Engineer: The target is a Sel1 repeat family protein from Saccharospirillaceae: MTAVMFAVLNWVFHRRWLTRYRWVHDRLMRGFRRLADRGDANAQELYGFLLLHKGTDSGARATGANYLAKVAGVSRPKAAWQMYQLYRDGLTPGFAASDEKAEHYLQLAARGGHPLAEQAMAEQVSQG

The starting antibody Fv is: VH: QITLKESGPTLVKPTQTLTLTCTFSGFSFSSSGISASWIRQPPGKALEWLASIDASDGKSYNPSLKSRLTVTKDTSKNQVVLTMTNMDPVDTATYYCARAAIGVFQYWGQGTLVTVSS VL: DIQMTQSPSSLSTSVGDRVTITCRASQDIGDDLAWYQQKPGKAPKLLIYDASTLLSGVASRFSGSGSGTDFTFTISSLQPEDVATYFCQQYDSKPYTFGQGTKLEIK

Structure prediction before any mutation:
Amino acid sequence: MTAVMFAVLNWVFHRRWLTRYRWVHDRLMRGFRRLADRGDANAQELYGFLLLHKGTDSGARATGANYLAKVAGVSRPKAAWQMYQLYRDGLTPGFAASDEKAEHYLQLAARGGHPLAEQAMAEQVSQG
Amino acid sequence: QITLKESGPTLVKPTQTLTLTCTFSGFSFSSSGISASWIRQPPGKALEWLASIDASDGKSYNPSLKSRLTVTKDTSKNQVVLTMTNMDPVDTATYYCARAAIGVFQYWGQGTLVTVSS
Amino acid sequence: DIQMTQSPSSLSTSVGDRVTITCRASQDIGDDLAWYQQKPGKAPKLLIYDASTLLSGVASRFSGSGSGTDFTFTISSLQPEDVATYFCQQYDSKPYTFGQGTKLEIK
């Protein structure tokens, strides 16, 4: 059920001739949020990244980070890489800098094959 | 370090079936979200993605060639195998295997040129 | 299928010049675009992914920009070792598709 709803919203999202209209964009964002709140992992990842990238205030970015935290792992290495950066930098409310959490997500991202994570892990070994 | 190497025939006659083997090292399908892909490049032309196989044995194929392609893996031998049926001279290309994550191909084999000719 | 169109198909310019290559997708692909360098007889080398993210070890003169349908690859100051063919690739959806390539030469 939710997978079909996500696919439809995602199809519309990738059509610029539809999304240039503000009312279409606004309905898409409500739809993604609704799916994300229901636990749809694809919606949590997509909407989480949208809030982090396009969010104009710290509350929106923190909400995005919370969605990404729910799905970050080996199967979603882009989300894991983002969580690594958040805990490395400590610039997002609710995600204070933490070497321990940053290392955890770096390892997940690298195990998922994320190019920068794999290189970062390799550099750690070569400099040790 | 991650390496991949293609092996198989370099000359195939029209209508024959091509079987290529990719032997890899430095990563495992059973322990990560890594996939292997086959990509070909006709001389002087664009790369064309053919097929991918992931750790969960999920397979995907280029729809334009799907009826002719089969991809399998043997994790005990660190191998991925591509089979392509009914070869034609237009299928002459360098065939690469590549390891992908997030849809990008960071690690490539050297490639093997397969010529389809009478 | 998502069509990827590169421009120009070939380019001849001088060492030190700024090189700009464009790639256009037939539909919105977000940031899911990669750039590859390929030298004759060699496999492609990944330089940039997610439109603008350079891999470690890739020279800083290489850059990428864009989102949606229009993407740009730039070499800020061409070096002799940059002579190659450059390809874009989308990975928003399967089948993954590549641009036809831009052959870059030195005058």
């Amino acid at each position: 059920m939710t997978a079909v709803m996500f696919a439809v919203l995602n199809w519309v999202f990738h059509r610029r001739w539809l999304t240039r209209y503000r009312w279409v964009h606004d309905r898409l964002m409500r739809g993604f949020r609704r799916l994300a709140d229901r636990g749809d992992a694809n919606a949590q990842e997509l909407y989480g990244f949208l809030l982090l990238h396009k969010g104009t205030d710290s509350g929106a970015r923190a909400t995005g980070a919370n969605y990404l935290a729910k799905v970050a792992g080996v199967s979603r290495p882009k989300a894991a890489w983002q969580m690594y950066q958040l805990y490395r930098d400590g610039l997002t409310p609710g995600f204070a800098a933490s070497d321990e959490k940053a290392e955890h997500y770096l390892q997940l991202a690298a195990r998922g094959g994320h190019p920068l994570a794999e290189q970062a892990m390799a550099e750690q070994v070569s400099q040790g | 370090q991650i390496t991949l190497k293609e092996s198989g025939p370099t000359l195939v006659k029209p209508t024959q079936t091509l079987t290529l083997t990719c032997t890899f090292s430095g990563f495992s399908f059973s322990s990560s979200g890594i996939s292997a892909s086959w990509i070909r490049q006709p001389p002087g032309k664009a790369l064309e993605w053919l097929a991918s196989i992931d750790a969960s044995d999920g397979k995907s194929y280029n729809p334009s060639l799907k009826s002719r392609l089969t991809v399998t893996k043997d994790t005990s031998k660190n191998q991925v195998v591509l089979t392509m049926t009914n070869m034609d001279p237009v299928d002459t290309a360098t065939y690469y295997c590549a390891r992908a994550a997030i849809g990008v191909f960071q690690y490539w084999g050297q490639g093997t040129l397969v010529t389809v000719s009478s | 299928d998502i069509q990827m169109t590169q421009s120009p198909s070939s380019l001849s310019t001088s060492v030190g010049d700024r090189v700009t290559i464009t790639c256009r997708a037939s539909q919105d692909i977000g940031d899911d675009l990669a750039w590859y360098q390929q030298k004759p007889g060699k496999a492609p080398k990944l330089l940039i992914y997610d439109a603008s993210t350079l891999l470690s070890g890739v020279a800083s003169r290489f850059s990428g920009s864009g989102s949606g349908t229009d993407f740009t690859f730039t070499i800020s100051s061409l070096q002799p070792e940059d002579v190659a063919t450059y390809f874009c690739q989308q990975y928003d959806s399967k089948p993954y598709t590549f641009g036809q390539g831009t052959k870059l030469e030195i005058k």

Analyst: All structures and binding outcomes here are predictions from modeled complexes, not measurements.

Engineer: Numbering each chain sequentially, with target residues unprefixed, heavy-chain H:G33 grazes V74, R111 and G112, while H:I102 rests against K78 and P115. What's the verdict on H:G33N with H:I102M?

Analyst: Favorable: stronger predicted binding, making this the current lead. The asparagine hydrogen-bonds to the V74 and S75 backbone and meets P77, while the flexible methionine spans P77, K78, H114 and P115. Either mutation could explain the gain.

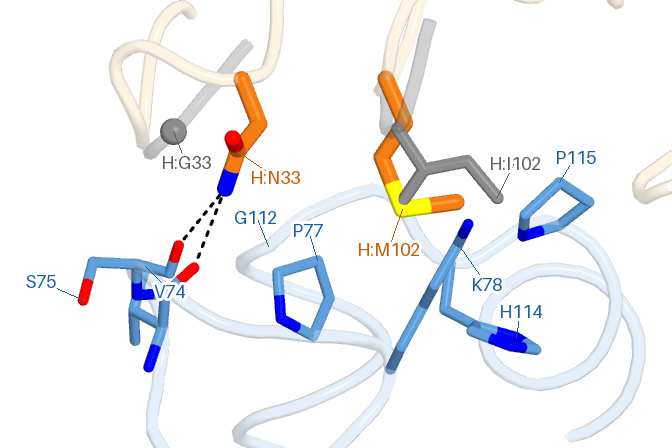
H:G33N and H:I102M near V74, S75, P77, K78 and P115, with old side chains gray, new ones orange and target residues blue. The close-ups each come from a single predicted structure, whose polar contacts are dashed; only those that persist from model to model count as bonds in the text.

Engineer: H:S31 and H:N33 bond to the target backbone around V74, and light-chain L:Y49 lies against P115 and L116. Does binding get worse or better with H:S31I, H:N33S and L:Y49D?

Analyst: Much worse, most likely, with no reliable pose. Shortening the asparagine or putting a charge beside nonpolar residues could be responsible.

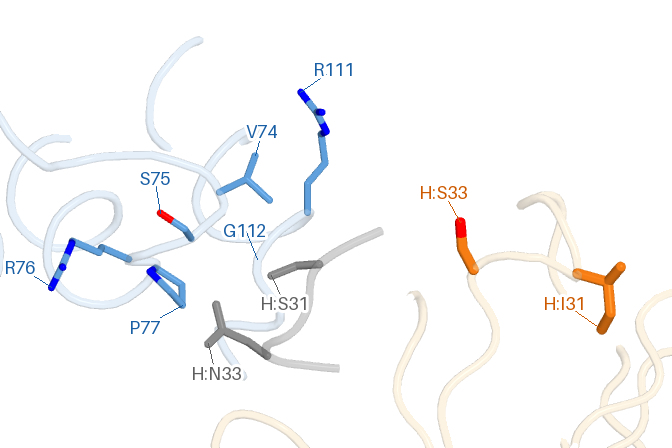
H:N33S and H:S31I near V74, S75 and R111, overlaid on the earlier pose.

Engineer: H:G58 has no lasting contact, and L:L54 only brushes L116. Would H:G58N with L:L54M bind less well than the current lead?

Analyst: No, about as well in the prediction, so neither is kept. Their contacts are unchanged, suggesting peripheral positions.

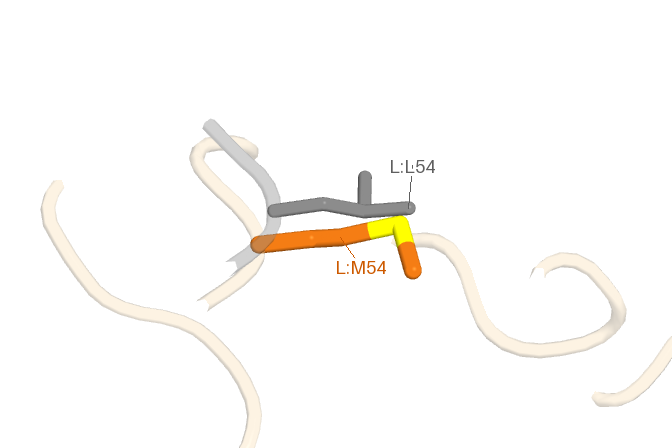
L:L54M, with no target residue close enough to draw.

Engineer: L:Y49 covers P115 and L116, and L:D50 salt-bridges K78. True or false: L:Y49V with L:D50K binds less tightly.

Analyst: True, far less tightly by prediction, and no dependable pose emerges. Lysine probably turns attraction to K78 into repulsion, though this trial doesn't separate the mutations.

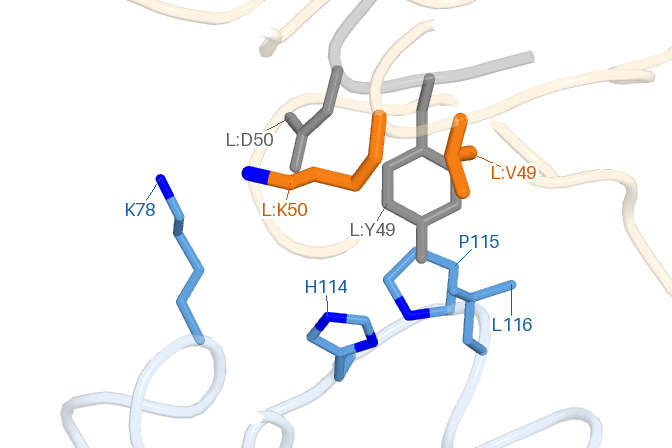
L:Y49V and L:D50K near K78, P115 and L116.

Engineer: H:I34 sits against G112 and G113, H:Y107 skims E118, and L:T53 skims L116. If we make H:I34D, H:Y107R and L:T53L, do we lose affinity?

Analyst: Yes, predicted affinity falls sharply, leaving the pose uncertain. One possible cost is stripping water from an aspartate pressed against the target's glycine loop.

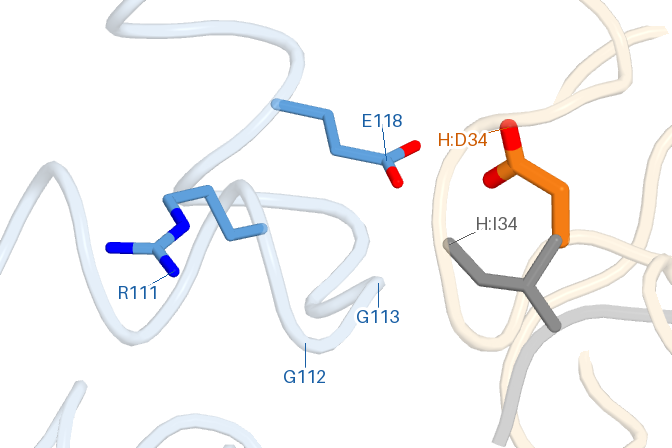
H:I34D near R111, G112 and G113.

Engineer: H:I34 contacts that loop, and H:R99 salt-bridges E118. Is H:I34R with H:R99Y an improvement?

Analyst: No, a large predicted step backward, without a trustworthy pose. Tyrosine cannot replace the charge pair, and arginine may crowd the loop.

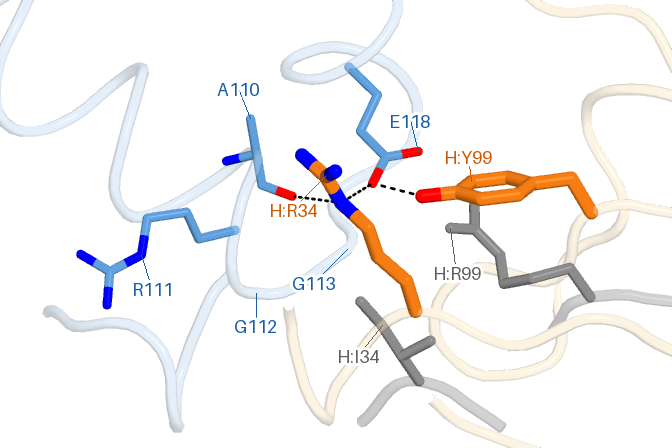
H:I34R and H:R99Y near G112, G113 and E118.

Engineer: H:S31 bonds to the V74 backbone, and H:I34 leans on both glycines. What's the verdict on H:S31A with H:I34V?

Analyst: Unfavorable: weaker modeled binding. Alanine touches V74 without the hydrogen bond, and the shorter valine hardly reaches the glycines. These losses apparently outweigh added light-chain contacts with H114 and P115.

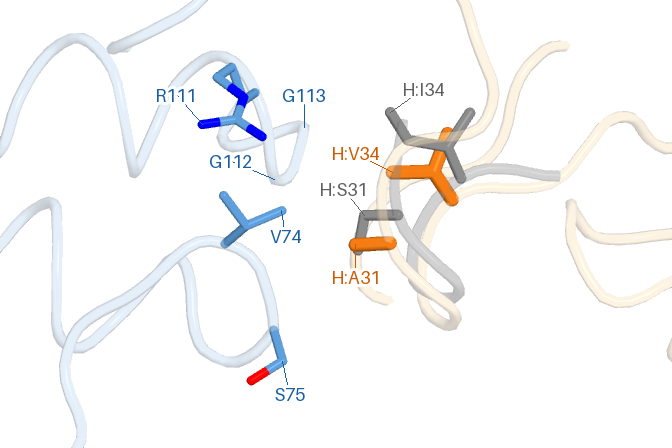
H:S31A and H:I34V near V74, G112 and G113.

Engineer: Take those same two residues, plus H:Q106, which rests on P115. Is binding worse or better with H:S31T, H:I34T and H:Q106W?

Analyst: Far worse, most likely. With no credible pose, I can only suggest that threonine is too small and polar for H:34, or tryptophan too bulky beside P115.

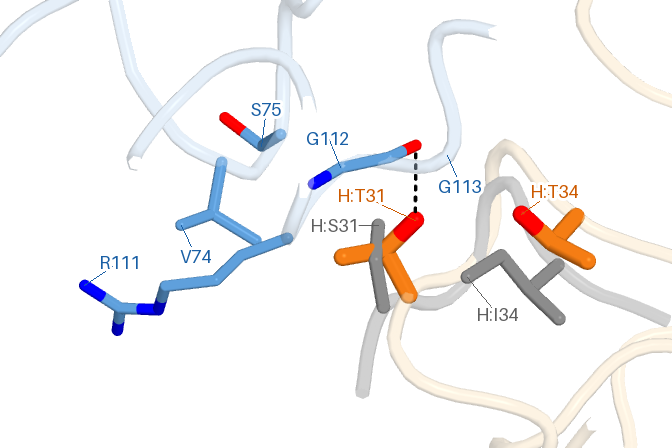
H:S31T and H:I34T near V74, G112 and G113.

Engineer: L:D28 touches the target's H14, L:Y49 touches P115 and L116, and L:L55 touches Q119. Would L:D28E, L:Y49F and L:L55E together bind less well?

Analyst: Yes, much less well in the model, which settles on no clear pose. L:L55E changes the chemistry most, bringing charge near a nonpolar patch, but its role isn't isolated.

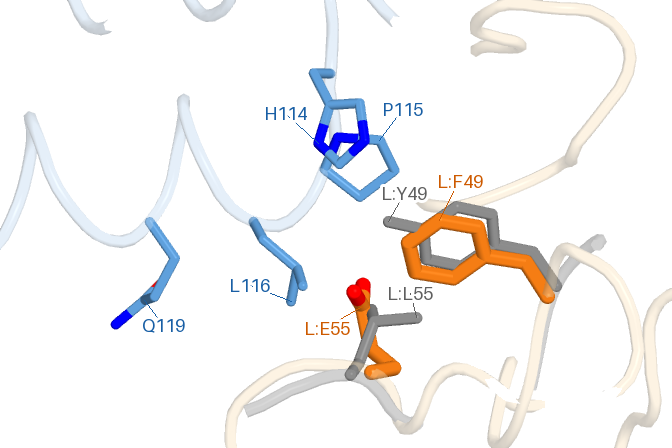
L:Y49F and L:L55E near P115, L116 and Q119.

Engineer: H:A101 in CDR-H3 contacts G113, and framework residue L:Y49 still covers P115 and L116. If we make H:A101G and L:Y49V, do we lose affinity?

Analyst: No, we're predicted to gain it, and this becomes the current lead. Both smaller residues scarcely touch the target, but L:D31 gains a salt bridge to K78, L:T53 meets L116, and L:L55 meets P115. Removing bulk may let neighbors settle closer. It also points to L:D50K as the likelier culprit in the earlier pairing.

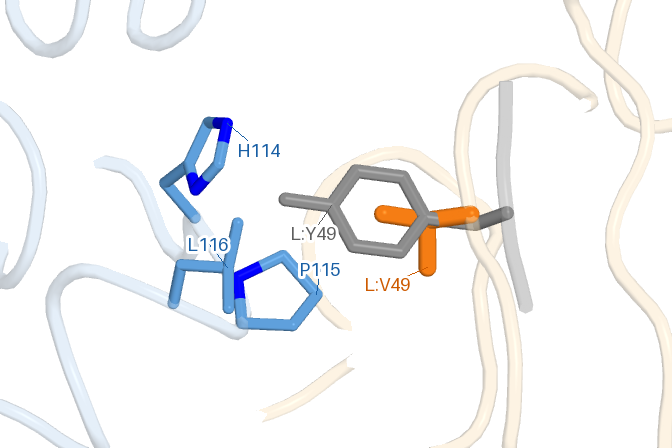
L:Y49V near H114, P115 and L116.

Engineer: Neither H:A55 nor H:S60 in CDR-H2 holds a steady contact. Is H:A55R with H:S60Y an improvement?

Analyst: No, a predicted step backward. Arginine reaches V74, but H:N33 loses its bonds to the V74 and S75 backbone, and H:S30 its bond to R111. That looks like a poor exchange.

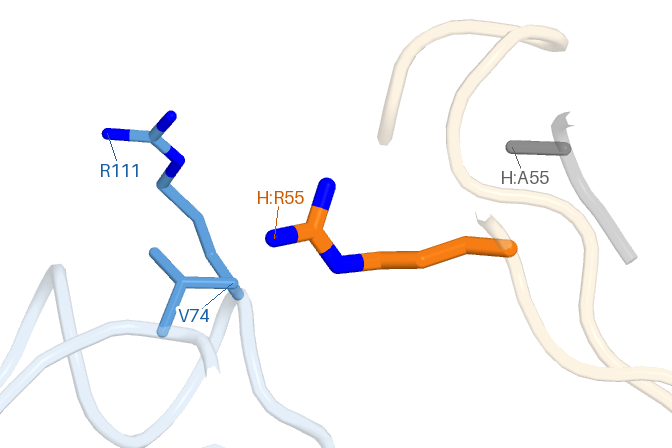
H:A55R near V74 and R111.

Engineer: In the current lead, H:N33 bonds to V74 and S75, and L:D31 pairs with K78. What's the verdict on H:N33R with L:D31S?

Analyst: Unfavorable: weaker computed binding. Those interactions vanish, the pose shifts, and H:I34 leaves the glycines. The arginine sits near R111, which probably repels it.

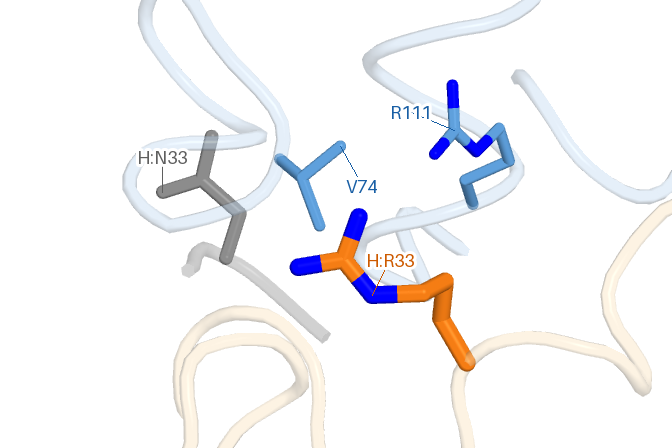
H:N33R near V74 and R111, with the old binder overlaid on the new pose.

Engineer: H:S32 and H:A55 lack stable contacts, and L:V49 just grazes P115. Is binding worse or better with H:S32Y, H:A55R and L:V49I?

Analyst: Better, most likely, and all three enter the current lead. Tyrosine lies against A110 and R111, while isoleucine and H:V104 meet P115. H:N33 trades its S75 bond for a backbone-to-backbone bond with R111. The added packing plausibly helps, since H:R55 makes no steady contact.

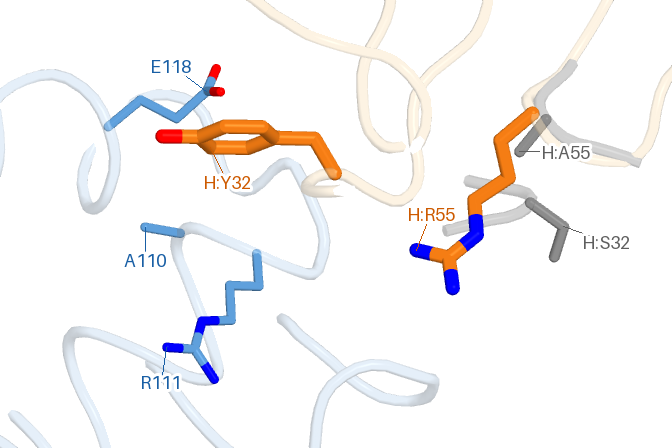
H:S32Y and H:A55R near A110 and R111, with the old binder overlaid on the new pose.

Engineer: H:S31 now brushes R111, and H:M102 contacts P77 and H114. Would H:S31T with H:M102I bind less well?

Analyst: Yes, less well by prediction. Isoleucine adds contacts with K78 and P115, but L:D31 loses its K78 salt bridge, which may matter more.

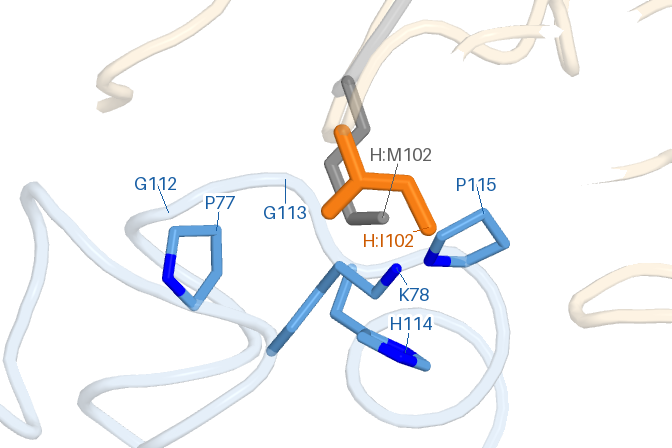
H:M102I near P77, K78, H114 and P115.

Engineer: H:Y32 rests on A110 and R111, H:Y107 skims E118, and L:D28 touches H14. True or false: combining H:Y32W, H:Y107R and L:D28T loosens binding.

Analyst: True, it is expected to bind less tightly. Tryptophan and threonine keep the same partners, arginine has no stable one, and some contacts appear elsewhere. The contacts don't explain this decline.

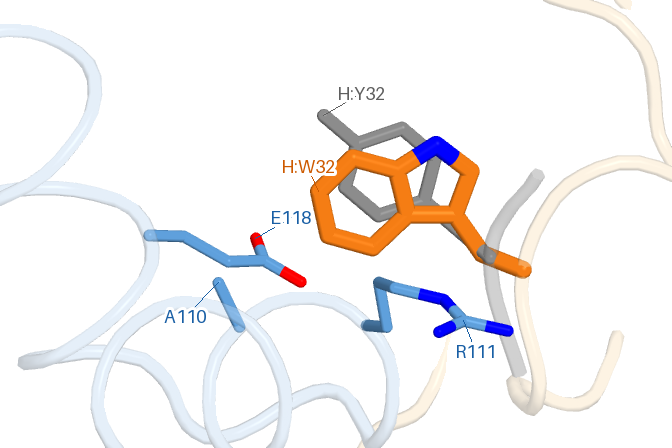
H:Y32W near A110, R111 and E118.

Engineer: H:N33 touches V74 and G112 and bonds to R111, H:M102 meets P77 and H114, and L:S93 has no regular partner. Do H:N33V, H:M102R and L:S93K cost affinity?

Analyst: Yes, predicted affinity falls steeply. Valine disengages, H:Y32 loses its packing, and lysine finds no partner. Arginine lies against P77 and K78, where the like charges probably repel.

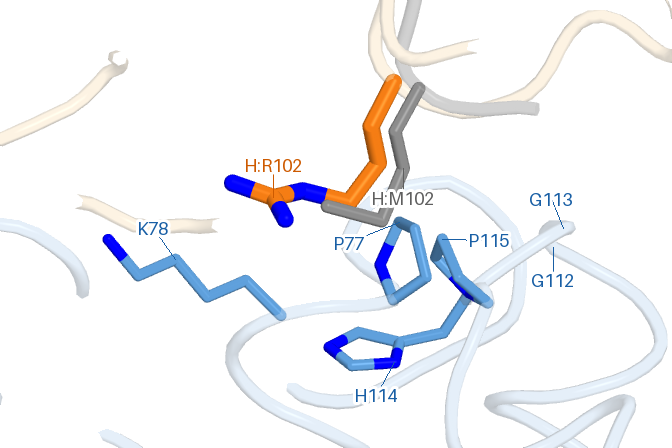
H:M102R near P77, K78 and H114.

Engineer: H:S31 grazes R111, L:S56 bonds to Q119 through its backbone and also to E123, and L:S93 remains unengaged. Is H:S31I with L:S56T and L:S93K an improvement?

Analyst: Yes, a predicted improvement, and it becomes the current lead. Threonine keeps the backbone bond and swaps the E123 bond for another to Q119. The other two positions gain no contacts, so threonine is a plausible but unproven cause.

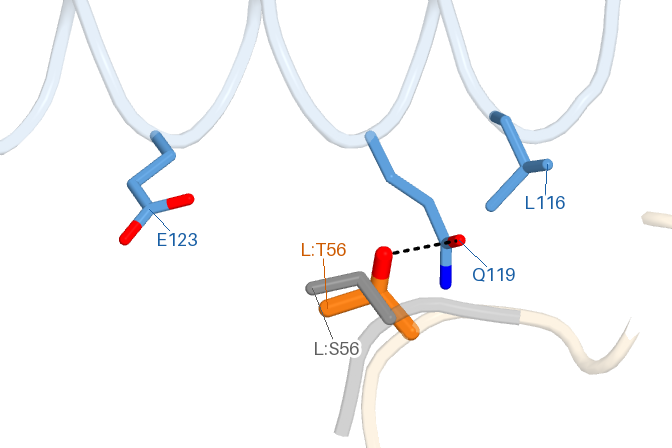
L:S56T near L116, Q119 and E123.

Engineer: Which design is best overall?

Analyst: That one, predicted to bind far better than the start. It carries H:S31I, H:S32Y, H:G33N, H:A55R, H:A101G, H:I102M, L:Y49I, L:S56T and L:S93K: VH: QITLKESGPTLVKPTQTLTLTCTFSGFSFSIYNISASWIRQPPGKALEWLASIDRSDGKSYNPSLKSRLTVTKDTSKNQVVLTMTNMDPVDTATYYCARAGMGVFQYWGQGTLVTVSS VL: DIQMTQSPSSLSTSVGDRVTITCRASQDIGDDLAWYQQKPGKAPKLLIIDASTLLTGVASRFSGSGSGTDFTFTISSLQPEDVATYFCQQYDKKPYTFGQGTKLEIK

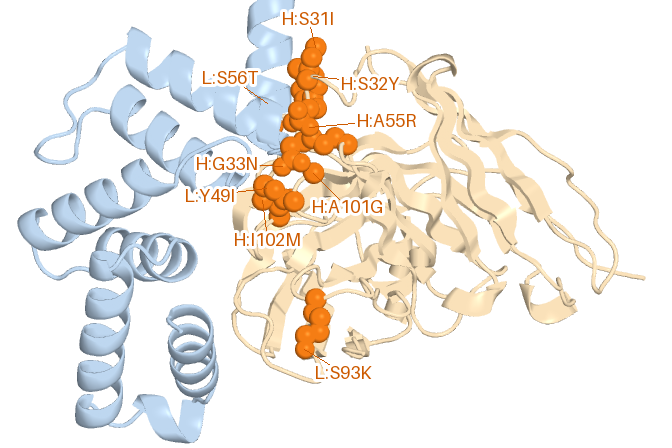
The final complex, with the target pale blue, the binder pale orange and side chains that differ from the start as orange spheres.

Engineer: What does this target want from a binder?

Analyst: The predictions favor complementary charges: aspartates at L:31, L:32 and L:50 around K78, and arginine at H:99 facing E118. They favor asparagine at H:33 to bond with the target's backbone, tyrosine at H:32 against A110 and R111, and methionine at H:102 across P77 and H114. Around P115 they prefer moderate aliphatic side chains, as in L:I49, L:L55 and H:V104, with a small hydroxyl-bearing residue at L:56 for Q119.

They disfavor variants that put positive charge close to K78 or R111, add acids beside P115, or replace H:I34. Because every trial combines mutations, these single-position preferences remain inferences.